Fitting a small helical binder to ribonuclease III

A tyrosine sits among leucines on the surface of ribonuclease III from Maritalea, offering a partner both a ring to lean on and a hydroxyl to hydrogen bond with. Around this greasy patch runs a border of charged side chains. That is the site for our 75-residue minibinder.

The target sequence is: MSKQNRAIGELEARIGYQFKDPSLLQRAVSHSSAVAPTKRTQNSYQRLEFLGDRVLGLVVADRLLRDNMTANEGGLSRALNSVVRKESCAEVARKLDVGPALILGQSEAKTGGAGKEAILGDVCEAIIGALYVDGGLETARAFIENRFSKFIKAGTEGRGDAKTSLQEWAQSRGLSLPSYVEVAREGPDHAPEFTIEVRIEKHDPATSSGKSKKFAEHEAATKFLVREGIWSEDDE

The starting binder is: HRHETEAERKRREQELVDAFLARLLAADEEAARRRARRTGRRPTRRERRRERGWTKAELKLMFAYLERLEEIRAQ

Backbone model:
């Protein structure tokens, strides 16, 4: 048994579903770089990824709607997009350890293709497509709800990007956009700590620190949202 | 009317989802044809791929199908 076949078998076990047609999982992990250009639609993960993307979106939206009966369409759309974004799919693929099972062309493998977020995200969706084809809706649903559970929970609670959430909240109340101001920078140049204050008219500012401006801005926005009761204290 | 079995309900859900996916595939193929008319060639996979996830039109269609799924479950 080849090392590739063993890696695919181990991946199948981590997925938690035994494929009736094993060629589906093999195709789901076949990157186009390993397939002749004229055969890519049929022999790479391309078609499975398209199917899986749509199945993932439907299943997640269905779950978000059932978990949050008061969400409006805009909130649900934002939550859905945050749950199913490429970064989330890549994280699921990393936790499944799909890298050893990936079938990559030599050049792609040499440039670290097994670790590329775009490829990992695509493979996650292709696995979902393969599960749908082989096992139907309930098989795909079980995998998605299990593997995306933390992302779905955050989406149900309205948790996404804190800065985006704060901006939308301010706009919904007719307020100006949030303003983020660096109010302190400490530590050595190679390891600075930034203190960021978020300001919105008619509200007390919120302040947080972090190793980057982006992180500190997110933390300040989170603190503002929690303080104002827009997010629960457990959303951190 | 007799009560629907769990297996019958799951089959109806599966069929509804298959119809939704077929609608999305058809819409994607139509968009690809419109791009081909503008550029004179078939679009690449990347050109057909959406970087931002779901469009407003796709979400509207999905909500319609989710409503029908909920109706199936309410029986």

The binder's first helix lies across that tyrosine, the target's Y132, and reaches target F50, L58 and L137. Its second helix faces the target acids E49, D122 and E125, and its third returns along target L58 and A61. Every structure and every shift in binding here comes from computation, not from experiment. Each candidate is built from the best design so far, the reference, and compared with it.

We begin with V17Y+E58G+Y65L. On the binder, V17 nestles against target L58, Y132 and L137, E58 forms a salt bridge with target R54, and Y65 has no lasting contact. The candidate is predicted to bind more weakly. Y17 reaches target V59 but leaves Y132, G58 gives up the salt bridge, and L65 meets target L58. Either loss could outweigh the added packing.

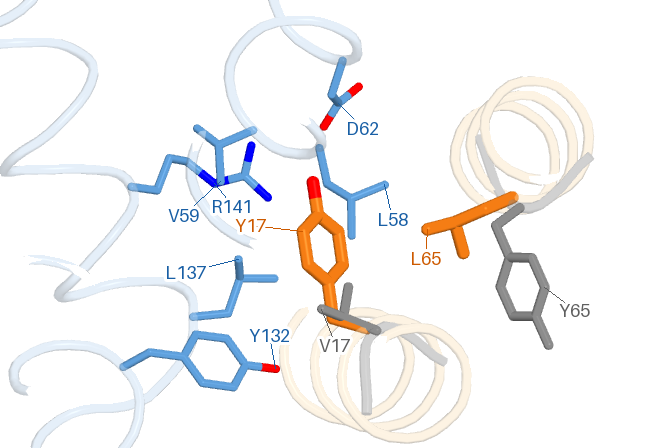
V17Y and Y65L near target L58, V59, Y132 and L137, with old side chains in gray, new ones in orange and target residues in blue. Only one of the repeated predictions is pictured each time, with dashes for its possible hydrogen bonds; some don't hold up in repeat predictions, and the text doesn't count them.

Next is V17I alone, adding one carbon to the valine held by target L58, Y132 and L137. By the score, this is far inferior. The binder can no longer be placed reliably on the target, which suggests little room for a larger branched side chain.

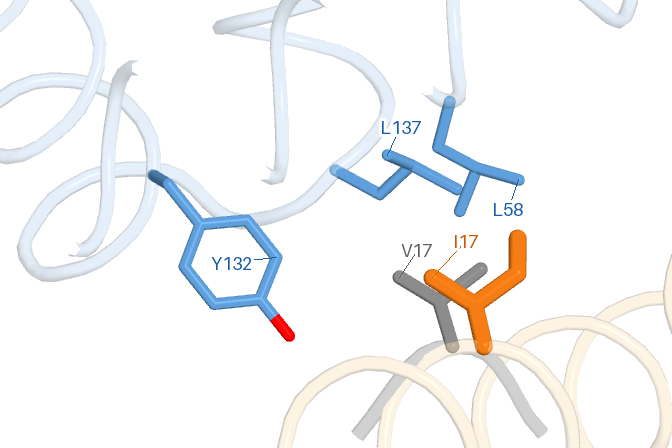
V17I beside target L58, Y132 and L137.

One turn along the first helix, F20Y adds a hydroxyl to a ring resting on target L58. This candidate is predicted to bind more tightly and becomes the reference. Y20 still rests on L58, while in the second helix binder R50 pairs with target D122 and E125, and binder R45 and R49 release D122. The hydroxyl shows no hydrogen bond to the target, so the local contacts do not explain the gain.

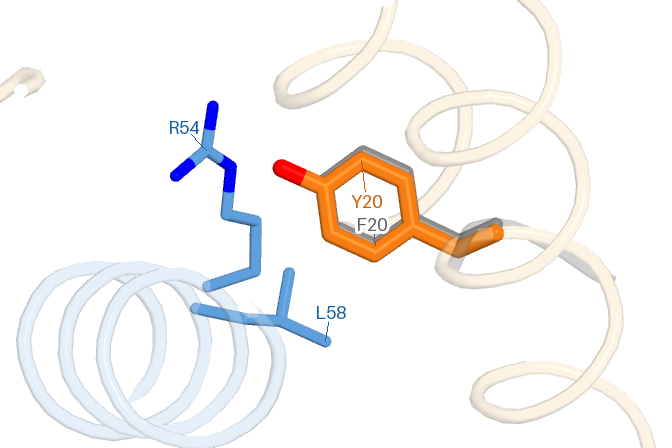
F20Y with target R54 and L58.

E30R reverses a charge at a first-helix position that stays clear of the target. Predicted binding is about the same, and the reference stands. Binder R50 picks up target R85, but R30 itself finds no partner, probably why its charge matters little.

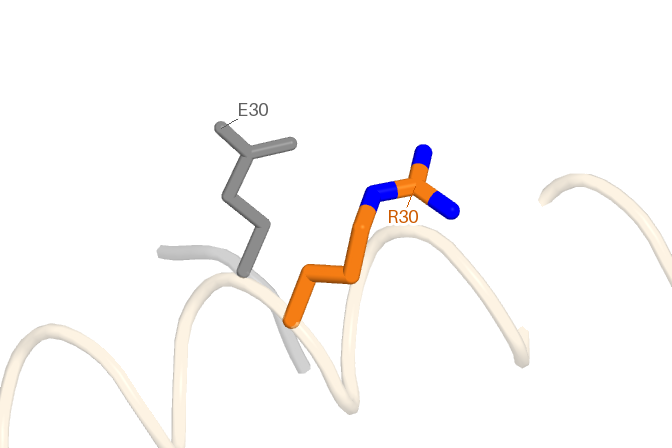
E30R, with no target residue near enough to show.

K10E also reverses a charge, on a lysine that lies against target E138 and forms a salt bridge with it. The score hardly moves, so we keep K10. The glutamate stays against E138 despite their like charges, suggesting that this salt bridge contributes little.

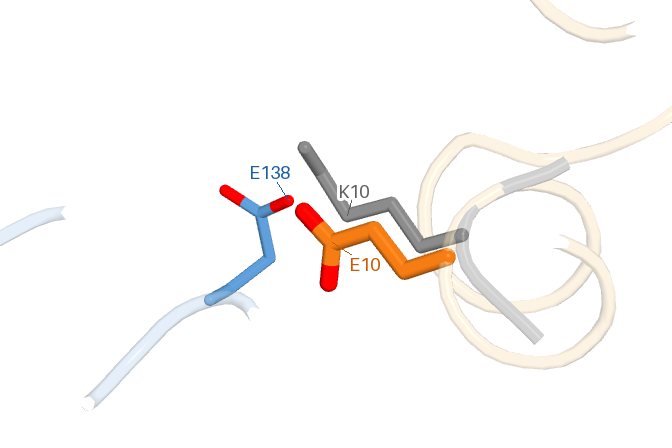
K10E next to target E138.

Now consider Q14L+V17L+Y20I. Binder Q14 hydrogen bonds to target Y132 and the backbone of L137, while V17 and Y20 both touch target L58. The combination is inferior by the score. The binder shifts, L14 lies on target L137 and E138 without those hydrogen bonds, L17 loses Y132, and I20 keeps L58. A looser hold around the target tyrosine is a plausible cause.

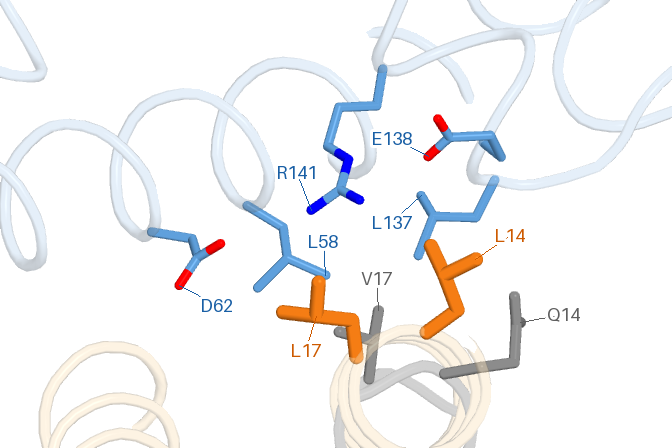
V17L and Q14L near target L58, D62, L137 and E138, with the old binder superimposed on the new pose.

V17F+L21M+F63K involves two helices. V17 sits by target Y132, L21 contacts target L51, R54, V55 and Y132, and F63, in the third helix, covers target E73 and L76. The model has this candidate binding much more weakly. F17 adds target V55, but M21 loses V55 and Y132, K63 has no stable partner, and binder Q14 loses its bond to the target backbone. The damage may well be shared among the replacements.

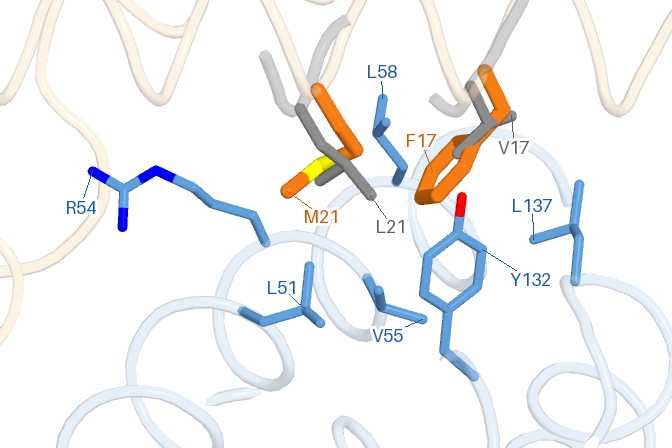
V17F and L21M among target L51, R54, V55, L58, Y132 and L137.

In V17I+Y20F+L59W, the first two replacements alter side chains on target L58, and the third alters a leucine on target S77. The result is far inferior by the score, with no trustworthy placement of the binder. That fits the earlier behavior of V17I and the reversal of F20Y, leaving the tryptophan's effect unknown.

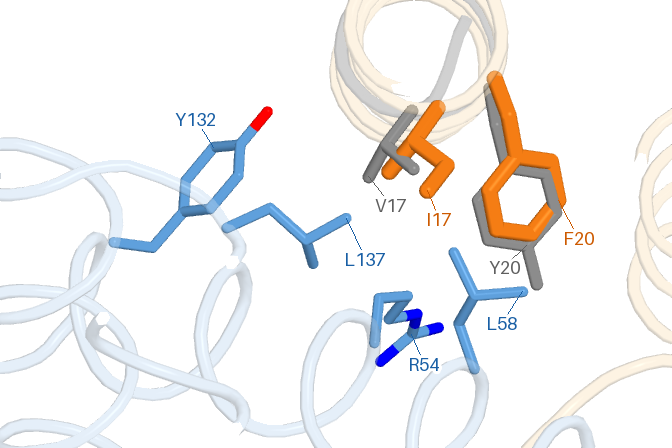
V17I and Y20F with target R54, L58, Y132 and L137.

We move to the second and third helices with R48L+L59F+K60Y. Binder R48 pairs with target D122, L59 touches target S77, and K60 has no regular partner. Predicted binding is weaker. F59 spreads over target E73, L76 and S77, and Y60 reaches E73, but L48 disengages and binder R50 loses its salt bridges. Although binder R46 takes up D122, the new contacts apparently fail to repay those lost.

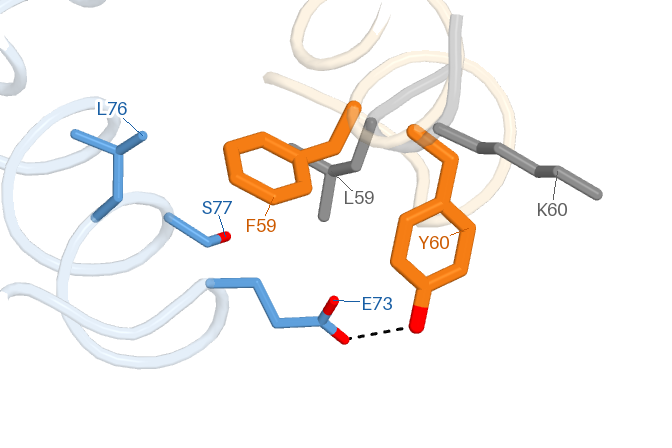
L59F and K60Y facing target E73, L76 and S77.

D18F+L21K+R50M replaces an aspartate hydrogen bonded to target Y132, the leucine beside target V55, and an arginine paired with target D122 and E125. It is predicted to bind far more weakly. No dependable arrangement emerges, so we can only infer a cause: putting lysine's charge among greasy side chains is likely costly, as may be losing the polar contacts.

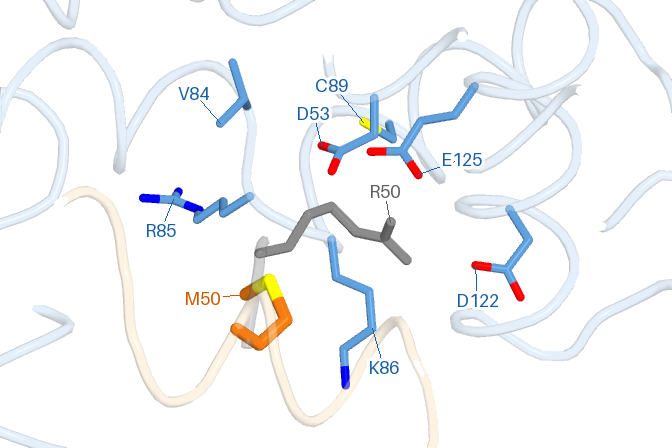
R50M near target K86, D122 and E125.

Now take E4L+E13M+D28Y. Binder E4 is in a loop without stable target contact, E13 pairs with target R141 but lies near the like-charged E138, and D28 leans on target F50. This candidate is superior by the score, and all three replacements enter the reference. The binder shifts, with L4 still free, M13 grazing target L137 and E138, and both Y28 and binder L24 on F50. Binder R50 loses its salt bridges. An aromatic neighbor probably suits F50 better than an acid does, and less repulsion at E138 may help, but neither effect is isolated.

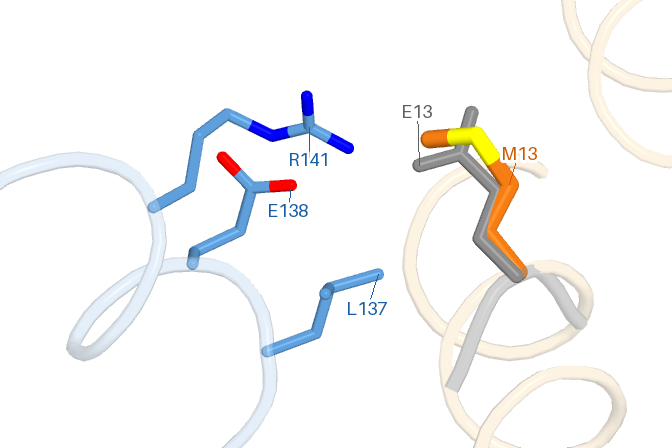
E13M beside target L137, E138 and R141.

V17L+Y20I+Y28D changes two side chains on target L58 and the tyrosine on target F50. Predicted binding is much weaker. The binder moves, and although D28 gains a salt bridge with target R54, L17 leaves target Y132 and binder Q14 loses its hydrogen bonds. The replacements seem to unseat that stretch of helix even with the glutamine still present.

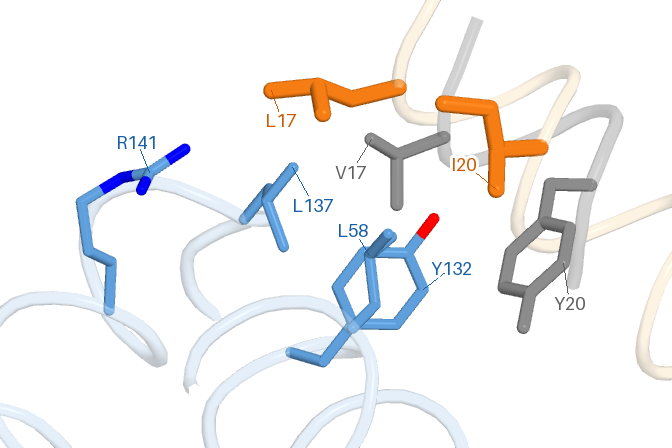
V17L and Y20I near target L58, Y132, L137 and R141.

V17Y+D18Y+L66Y introduces three tyrosines. V17 and D18 both engage target Y132, while L66 fits among target L58, A61, D62 and L65. The score puts this candidate far below the reference. Its position on the target is uncertain, perhaps because large rings crowd places that shorter side chains already fill.

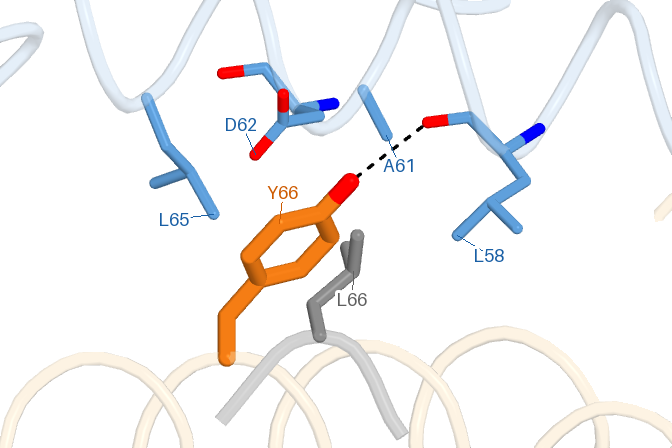
L66Y among target L58, A61, D62 and L65.

In L21D+R48H+L69A, L21 starts out enclosed by target L51, R54, V55 and Y132, whereas R48 only brushes target Q46 and L69 only brushes target L58. Binding is expected to be far weaker, and the model settles on no convincing complex. The aspartate is the natural suspect, since burying a carboxylate strips away its water.

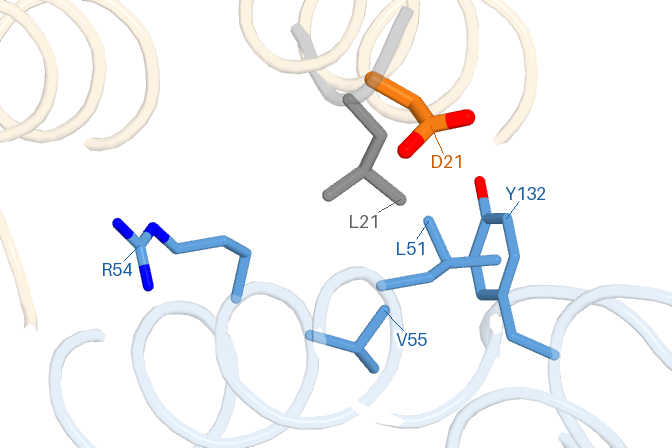
L21D with target L51, R54, V55 and Y132, the variant superimposed on the earlier design's pose.

L21P changes just that enclosed leucine, in the middle of the first helix. It is far inferior by the score, again without a reliable placement. Proline offers less greasy surface and disrupts helical hydrogen bonding, and either could be responsible.

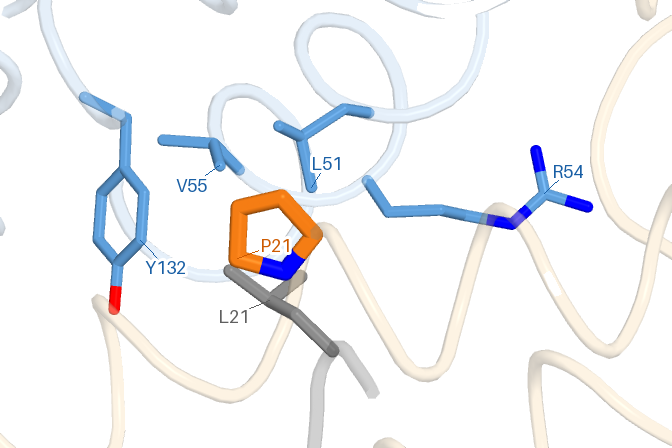
L21P with target L51, R54, V55 and Y132, the variant overlaid on the earlier design's pose.

Q14L+Y28D+L59W replaces the glutamine bonded to target Y132 and L137, the ring on target F50, and a leucine that just reaches target S77. The candidate is predicted to bind much more weakly. Its contacts cannot be read with confidence, though weakening both ends of the first helix's footprint would be a reasonable explanation.

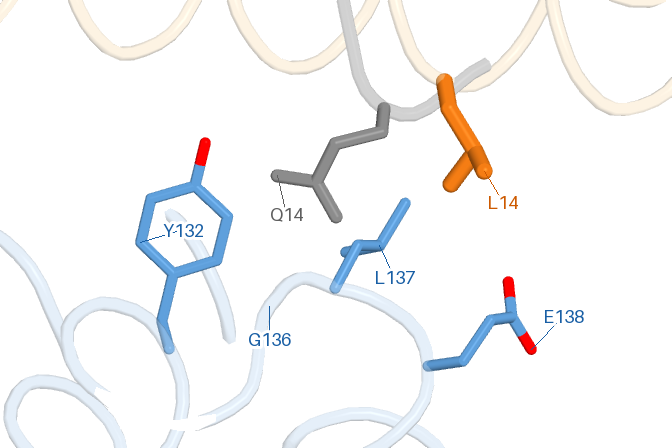
Q14L near target Y132, G136, L137 and E138.

A64E puts an acid on the third helix, where the alanine makes no sustained target contact. It comes out about level by the score and is not kept. E64 also stays clear of the target, presumably facing solvent.

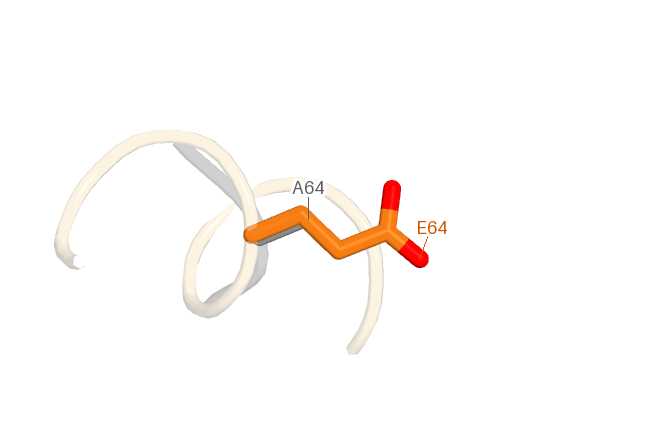
A64E, with no target residue within drawing range.

With L25Q+R42Y+R49E, we change a leucine on target F50 and two arginines near like charges, R42 by target R40 and R49 by target K86. The prediction is weaker binding. Q25 stays on F50, Y42 has no partner, and the binder's new E49 lies near the target's own E49. Binder L24 also slips off F50, and binder R52 no longer lies against target E49. Poorer greasy packing and a fresh repulsion may both contribute.

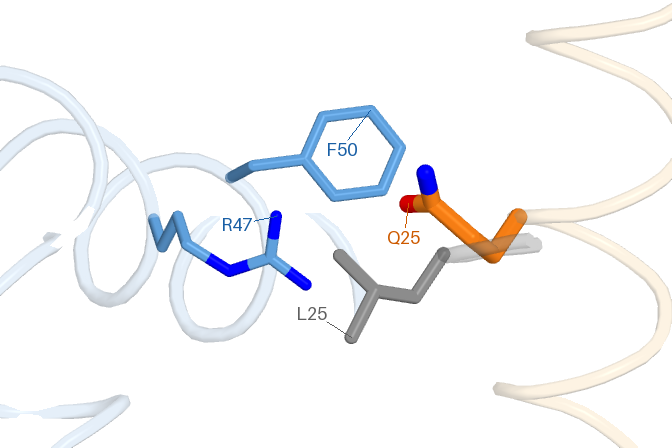
L25Q beside target R47 and F50.

The best design overall is therefore the starting binder with E4L+E13M+F20Y+D28Y. It is predicted to bind more tightly than the start, and its interface is modelled with confidence.

Its sequence is: HRHLTEAERKRRMQELVDAYLARLLAAYEEAARRRARRTGRRPTRRERRRERGWTKAELKLMFAYLERLEEIRAQ

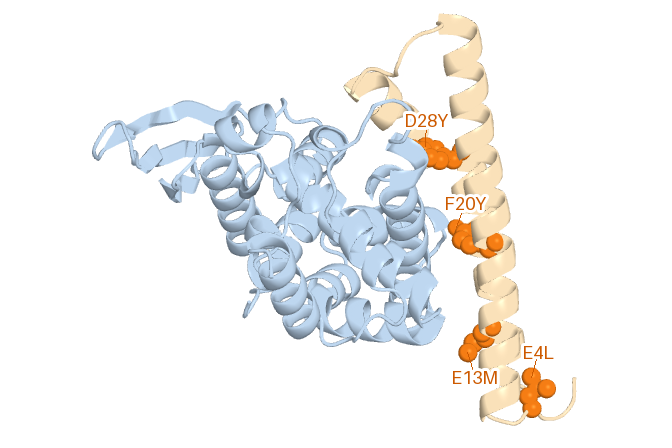
The final complex, with the target in pale blue, the binder in pale orange and side chains that differ from the start as orange spheres.

So what does this target want? The predictions favor a closely fitted greasy stripe on the binder's first helix: a compact valine at 17 against target L58, Y132 and L137, a leucine at 21 beside target V55, and tyrosine over phenylalanine at 20. Single replacements support those three choices. With less direct evidence, they favor hydrogen bonding side chains, Q14 and D18, at target Y132, and nonpolar or aromatic ones, L24, L25 and Y28, around target F50.

In the final model, binder W54, M62, F63 and L66 extend the hydrophobic contact. Complementary charges line the border, with binder R52 at target E49, D122 and E125, and binder E29, E58 and R73 at target R47, R54 and D62, respectively. The charge changes tried at binder positions 10, 30 and 64 make little difference. The predictions argue against enlarging position 17, putting a charge or proline at 21, or trading the hydrogen bonds at 14 and 18 for more greasy bulk.